The binder, a 113-residue nanobody, covers a surface made of a helix end, neighbouring loops and strands, and the final residues of its target, a cullin neddylation domain-containing protein from Bilateria.

Target sequence: MHLITHLAQFQEEGEQVEKKVEEDRRYFTQAAIVRIMKSRKTCKHTMLVNDVIDMAKGRFKPPVSLIKRCIEVLIEKGYLERNPDDADEYNYLA

Starting binder: QVQLQESGGGLVQPGGSLRLSCAASGTTVSRNAMGWYRQAPGKERELVASINIPGDTNYAESVEGRFTISRDNVKNTLYLQMNSLKPEDTAMYYCRDHKRQSWGQGTQVTVSS

Backbone model:
Amino acid sequence: MHLITHLAQFQEEGEQVEKKVEEDRRYFTQAAIVRIMKSRKTCKHTMLVNDVIDMAKGRFKPPVSLIKRCIEVLIEKGYLERNPDDADEYNYLA
Amino acid sequence: QVQLQESGGGLVQPGGSLRLSCAASGTTVSRNAMGWYRQAPGKERELVASINIPGDTNYAESVEGRFTISRDNVKNTLYLQMNSLKPEDTAMYYCRDHKRQSWGQGTQVTVSS
Repeated sequence: MHLITHLAQFQEEGEQVEKKVEEDRRYFTQAAIVRIMKSRKTCKHTMLVNDVIDMAKGRFKPPVSLIKRCIEVLIEKGYLERNPDDADEYNYLA
Repeated sequence: QVQLQESGGGLVQPGGSLRLSCAASGTTVSRNAMGWYRQAPGKERELVASINIPGDTNYAESVEGRFTISRDNVKNTLYLQMNSLKPEDTAMYYCRDHKRQSWGQGTQVTVSS
């Protein structure tokens, strides 16, 4: 096997590991949001973010941007909604 | 554009059963988060049951184990099966498309001896 081919395989394997880690973190964050919202039923955005960070303690430090994106995905799928009467609050749906 | 038409309410004795229907147009019940809400006189409207796009369900504690939400993709209809009805279940029941925040006009359920 040519040296250039071995370096390309190593780089590709590193990229696949990074994608797997990012995917695992996304799934963890989504599951955490659902668990918190199922328990609380209604939750302010800042409290939800803090609870997700607390739940991720000892695993990784989720960036706020990741948490926000995961919230939007879960709203789109119907796990939670923005409170129609308070845009800073979420209601658990299912 | 979204139209939701509830039916199946009525007067029933305690311990009885009813099945509510919500016929939908302008939305697809299997492709949207849908819910049943109820409002008793002098009370706030409350979530009774919901079903999300993947099909996961959630119920108010007061109805858990007695009520079942379901949907029929062919008829484009959302259902609420209500068993072991209690006087406390007396309310106007509403169907809701959560994404579009659309409501039906409601169907009355009265549980009385």

Numbering runs sequentially along each chain, not by an antibody scheme. The covered surface spans target Glu76 to Tyr79, Glu81, Pro84, and Tyr92 to Ala94. All structures and binding changes here are computed, with nothing measured in the lab. Each mutant is compared with the parent sequence, the best design so far, which stays the same unless a replacement is said to be kept.

## Mutant 1: T28I

Problem: Binder Thr28, in CDR1, has no lasting target contact. Is T28I likely to strengthen binding?

Solution: No, it is probably neutral. Ile28 also stays clear of the target, and threonine remains.

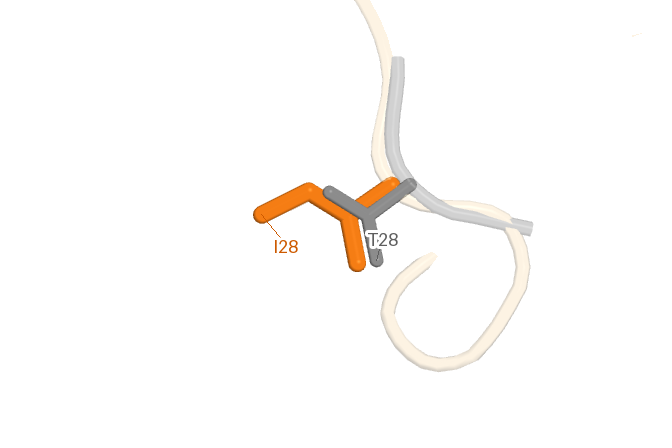
T28I, with the old side chain gray and the new one orange; target residues, blue in these close-ups, are too distant to appear. Here and below, any dashes link polar atoms that lie close in one sampled model; the text follows the consensus of the predictions, so the two can differ.

## Mutant 2: N52H

Problem: Binder Asn52, in CDR2, rests against target Gly78, Tyr79 and Ala94. Comment on whether N52H favours or disfavours binding.

Solution: It is predicted to disfavour binding strongly. The mutant finds no reliable placement, perhaps because a ring is too bulky here.

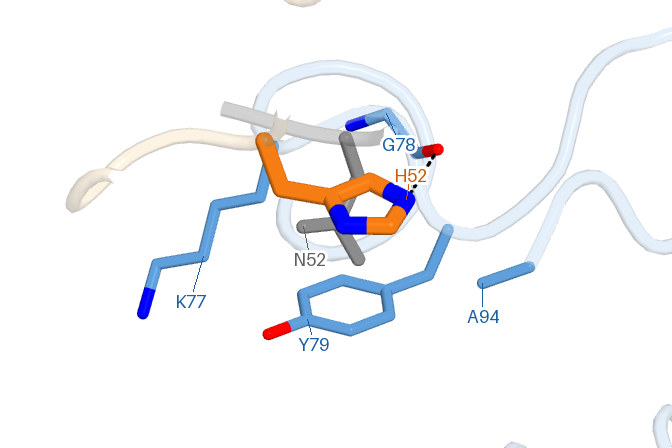
N52H with target Lys77, Gly78, Tyr79 and Ala94.

## Mutant 3: N52Q

Problem: N52Q lengthens the binder amide lying against target Gly78, Tyr79 and Ala94. Good or bad for binding?

Solution: Bad, by prediction. Gln52 keeps those neighbours, reaches target Lys77 and hydrogen-bonds to the Gly78 backbone. Binder Leu47 and Gln101 gain contacts too, but binder Pro54 leaves target Tyr79, and binder Asn58 loses Tyr92 and its bond to the Leu93 backbone. The extra length seems to unsettle CDR2.

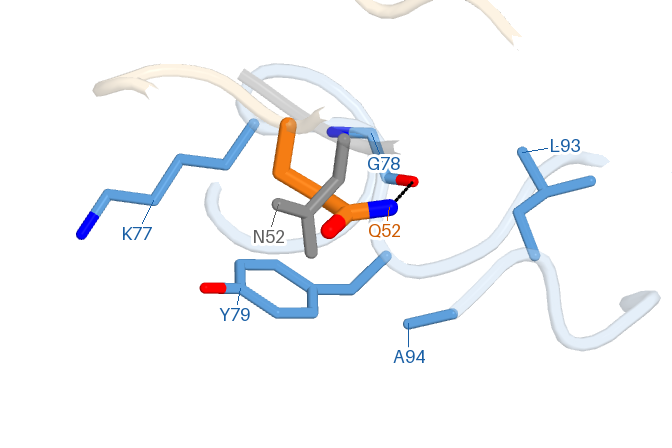
N52Q with target Lys77, Gly78, Tyr79, Leu93 and Ala94.

## Mutant 4: S50R

Problem: Binder Ser50, in CDR2, hydrogen-bonds to the backbone of target Leu93. Is the S50R variant an upgrade or a downgrade?

Solution: A large predicted downgrade. No dependable pose emerges. A long, charged side chain probably fits poorly so near the target's backbone.

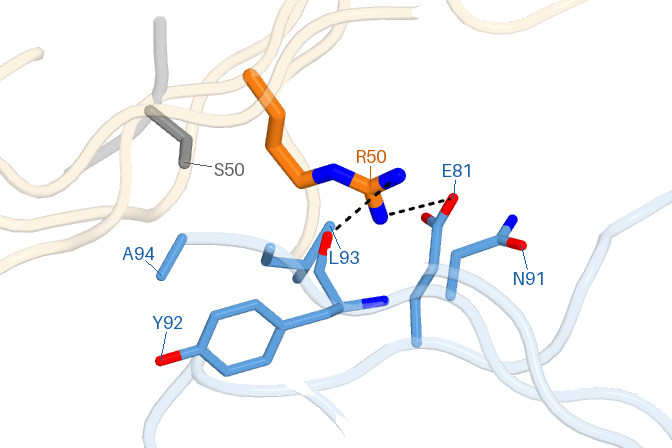
S50R with target Glu81 and Asn91 to Ala94.

## Mutant 5: R31I

Problem: Binder Arg31, in CDR1, makes no steady contact with the target. Would R31I be a gain or a loss for binding?

Solution: A predicted gain, and R31I is kept in the parent sequence. Ile31 has no lasting contact either, so contacts do not explain the result. An indirect effect on loop shape or charge is possible.

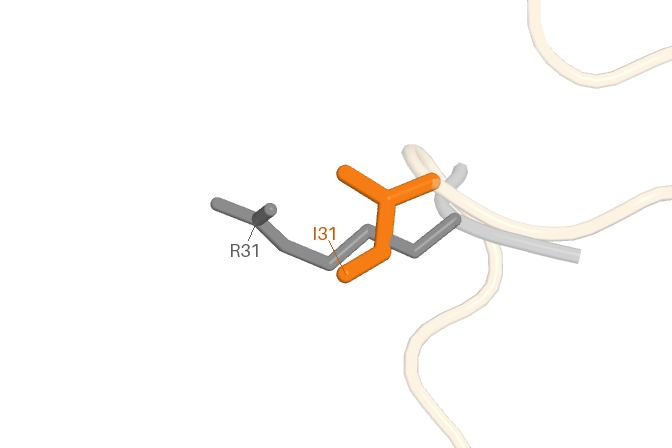
R31I, with no target residue near enough to draw.

## Mutant 6: S50K

Problem: S50K replaces the binder hydroxyl that bonds to the target's Leu93 backbone. Briefly, what does it do to binding?

Solution: It impairs predicted binding severely. The binder's position becomes uncertain, and lysine probably shares arginine's problem of length and charge.

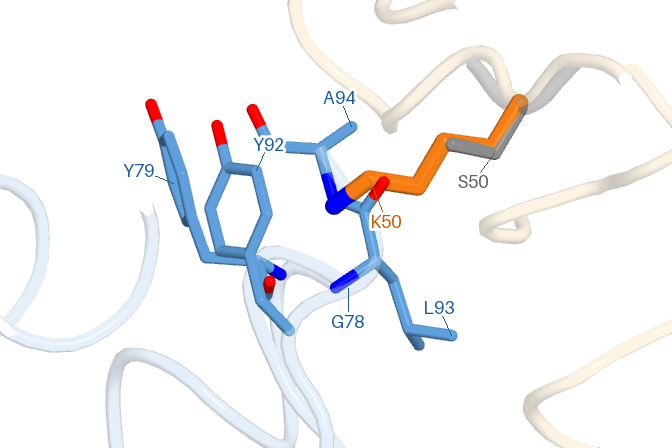
S50K laid onto the parent's pose, with target Gly78, Tyr79 and Tyr92 to Ala94.

## Mutant 7: S50G

Problem: S50G removes the binder side chain that bonds to target Leu93. Is it likely to strengthen binding?

Solution: No, it probably weakens it. Gly50 only grazes target Leu93 and Ala94. Glycine cannot crowd anything, so the missing hydrogen bond is a plausible cause, although added flexibility may contribute.

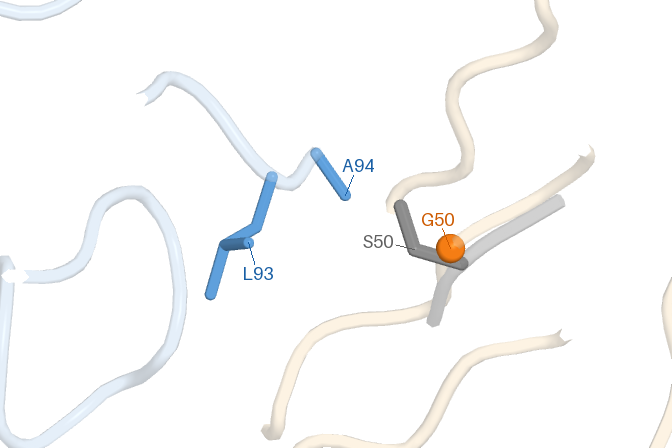
S50G with target Leu93 and Ala94.

## Mutant 8: K99N

Problem: Binder Lys99, in CDR3, forms a salt bridge with target Glu76. Comment on whether K99N favours or disfavours binding.

Solution: It is predicted to do neither, and lysine stays. Asn99 hydrogen-bonds to the Glu76 backbone instead. Either that bond compensates or the salt bridge contributes little.

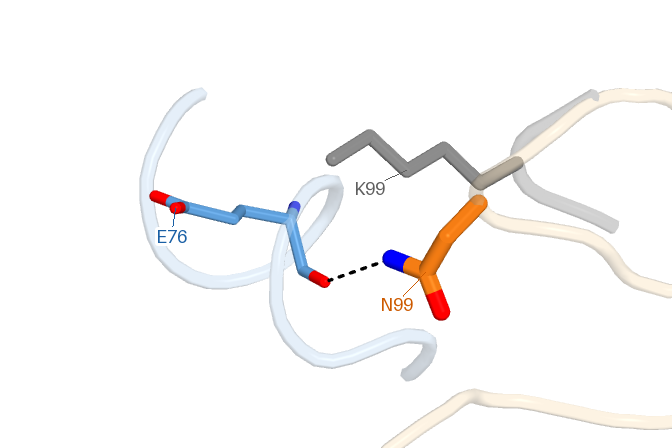
K99N with target Glu76.

## Mutant 9: R96G

Problem: Binder Arg96, in CDR3, forms a salt bridge with Glu81 on a target strand. Good or bad for binding: R96G?

Solution: Very bad, as modelled. The mutant has no trustworthy pose. Losing the charge pair may remove an anchor, though glycine could also loosen the loop.

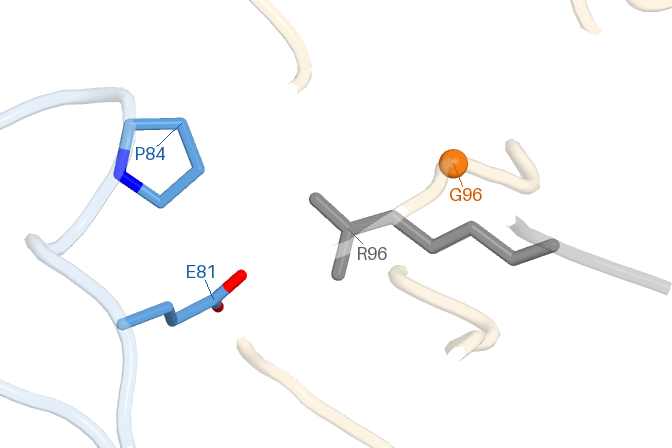
R96G with target Glu81 and Pro84.

## Mutant 10: S50E

Problem: S50E puts an acid where binder Ser50 bonds to the target's Leu93 backbone. Is this variant an upgrade or a downgrade?

Solution: A steep predicted downgrade, with no settled placement. Both signs of charge fare badly here, suggesting that a flexible, charged side chain is hard to bury at this spot.

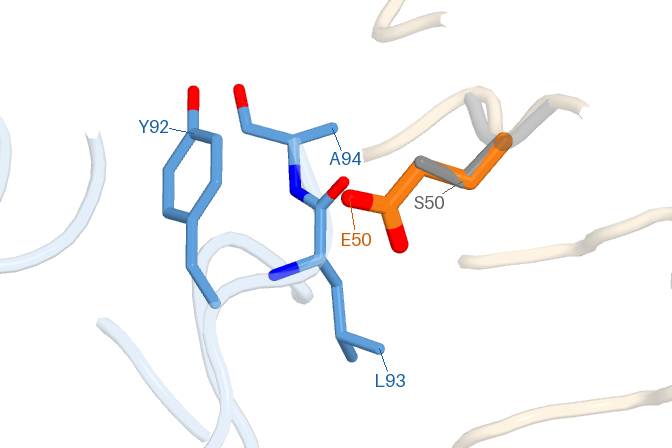
S50E laid onto the parent's pose, with target Tyr92, Leu93 and Ala94.

## Mutant 11: S50L

Problem: S50L swaps the binder's polar link to target Leu93 for a hydrophobic side chain. Would it be a gain or a loss?

Solution: A heavy loss in predicted binding. The pose is again unreliable, so charge cannot be the whole story. Leucine adds branched bulk with no side-chain hydrogen bond, which may be why it fares worse than glycine.

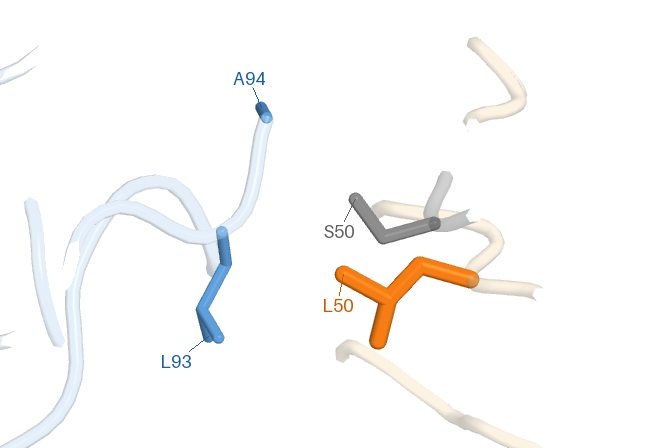
S50L with target Leu93 and Ala94.

## Mutant 12: R96Q

Problem: R96Q gives the binder a neutral amide in place of the arginine paired with target Glu81. Briefly, what happens to binding?

Solution: Predicted binding is greatly impaired, and no convincing pose forms. A long polar side chain is apparently not enough, which points to arginine's charge and reach.

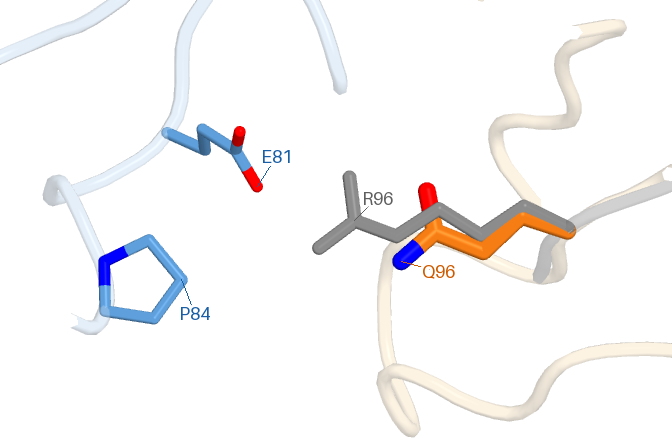
R96Q laid onto the parent's pose, with target Glu81 and Pro84.

## Mutant 13: S50H

Problem: S50H puts a ring where binder Ser50 bonds to the target's Leu93 backbone. Is it likely to strengthen binding?

Solution: No, it is probably neutral, and serine stays. His50 lies against target Leu93 and hydrogen-bonds to the Gly78 backbone. Binder His98 trades Leu93 for Gly78 and a bond to the Ile75 backbone, while binder Asp56 loses its bond to Tyr79. Size alone therefore does not govern position 50: a flat ring seems acceptable when it finds its own backbone partner.

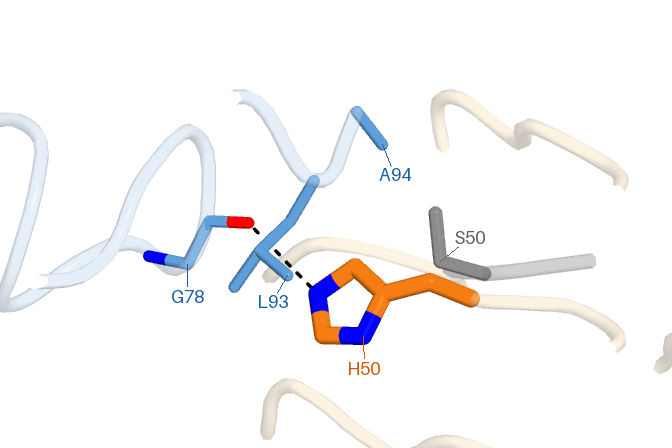
S50H with target Gly78, Leu93 and Ala94.

## Mutant 14: N52R

Problem: In the current parent sequence, binder Asn52 touches target Gly78, Tyr79 and Ala94, and also bonds to the Ala94 backbone. Comment on whether N52R favours or disfavours binding.

Solution: It strongly disfavours predicted binding, leaving the placement in doubt. Histidine, glutamine and arginine are all larger than asparagine, which suggests a tight site.

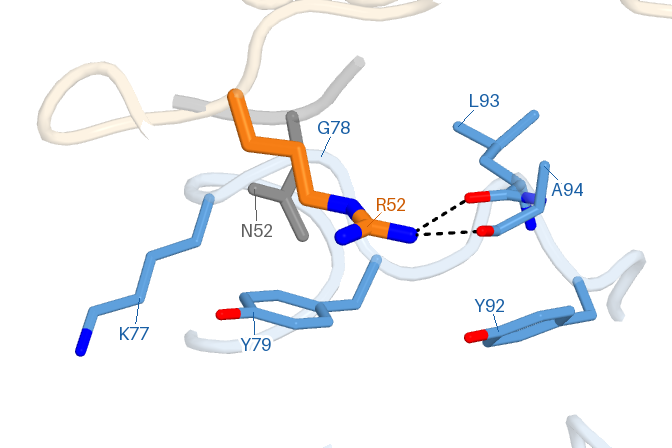
N52R with target Lys77 to Tyr79 and Tyr92 to Ala94.

## Mutant 15: H98F

Problem: Binder His98, in CDR3, leans on target Leu93. Good or bad for binding: H98F?

Solution: Very bad, in the prediction. Phe98 touches target Glu81 and Leu93, but the pose shifts. Binder Tyr37 picks up target Glu81, Pro84 and Asn91, while binder Asn52 loses Gly78 and Tyr79, and binder Ile53 loses its backbone bond to Lys77. The larger, nonpolar ring seems to draw CDR2 out of place.

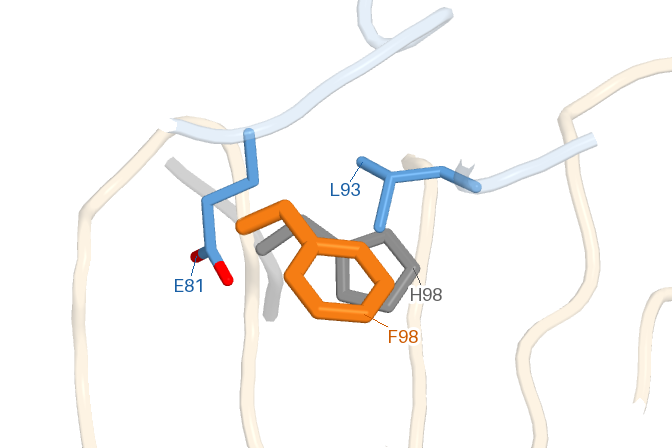
H98F with target Glu81 and Leu93.

## Mutant 16: T57N

Problem: Binder Thr57, in CDR2, only brushes target Ala94. Is the T57N variant an upgrade or a downgrade?

Solution: A major predicted downgrade, without a credible pose. So faint a contact hardly explains this. Threonine's branched side chain may instead help align its binder neighbours, Asp56 and Asn58.

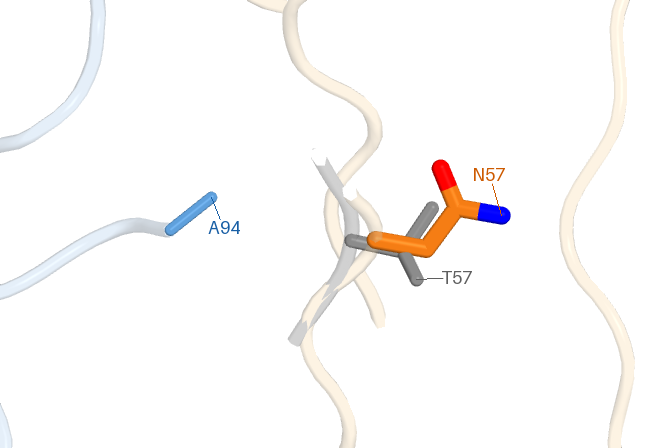
T57N laid onto the parent's pose, with target Ala94.

## Mutant 17: T28I

Problem: Binder Thr28 still has no lasting target contact, but the parent sequence now carries R31I. Would T28I be a gain or a loss?

Solution: A predicted gain, and T28I is kept. Ile28 makes no steady contact, so the interface offers no explanation. The earlier neutral result may reflect a dependence on Ile31, or simply variation between predictions.

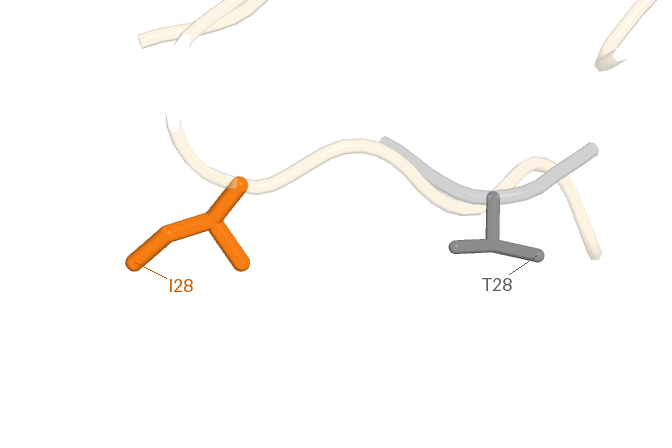
T28I with the old binder laid onto the new pose, and no target residue near enough to draw.

## What this target wants

The best design carries T28I and R31I. Its predicted binding is far better than that of the starting binder, though its modelled interface is only moderately certain.

Final binder: QVQLQESGGGLVQPGGSLRLSCAASGTIVSINAMGWYRQAPGKERELVASINIPGDTNYAESVEGRFTISRDNVKNTLYLQMNSLKPEDTAMYYCRDHKRQSWGQGTQVTVSS

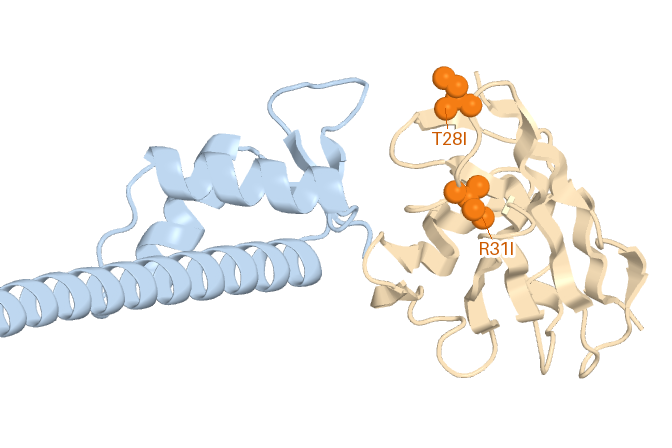
The final complex, with the target pale blue, the binder pale orange and the replaced side chains as orange spheres.

The predictions favour a closely fitted CDR2 that hydrogen-bonds to the target's backbone. Binder position 50 suits serine, bonded to target Leu93, and tolerates histidine. Position 52 prefers compact asparagine against target Gly78, Tyr79 and Ala94, and position 57 prefers threonine to asparagine. Binder Ile53, Pro54, Asp56 and Asn58 also meet target Lys77, Tyr79 and Tyr92 to Ala94, but their alternatives are untested.

In CDR3, the predictions favour arginine at 96 opposite target Glu81 and histidine at 98 against Leu93. Position 99 accepts lysine or asparagine beside target Glu76, while the untested binder Gln101 reaches target Glu81, Arg82 and Pro84. Away from the contact surface, isoleucine is favoured at binder position 31 and, alongside it, at 28.

The predictions argue against charged side chains, leucine or glycine at binder position 50, larger residues at 52, losing the arginine at 96, and phenylalanine at 98.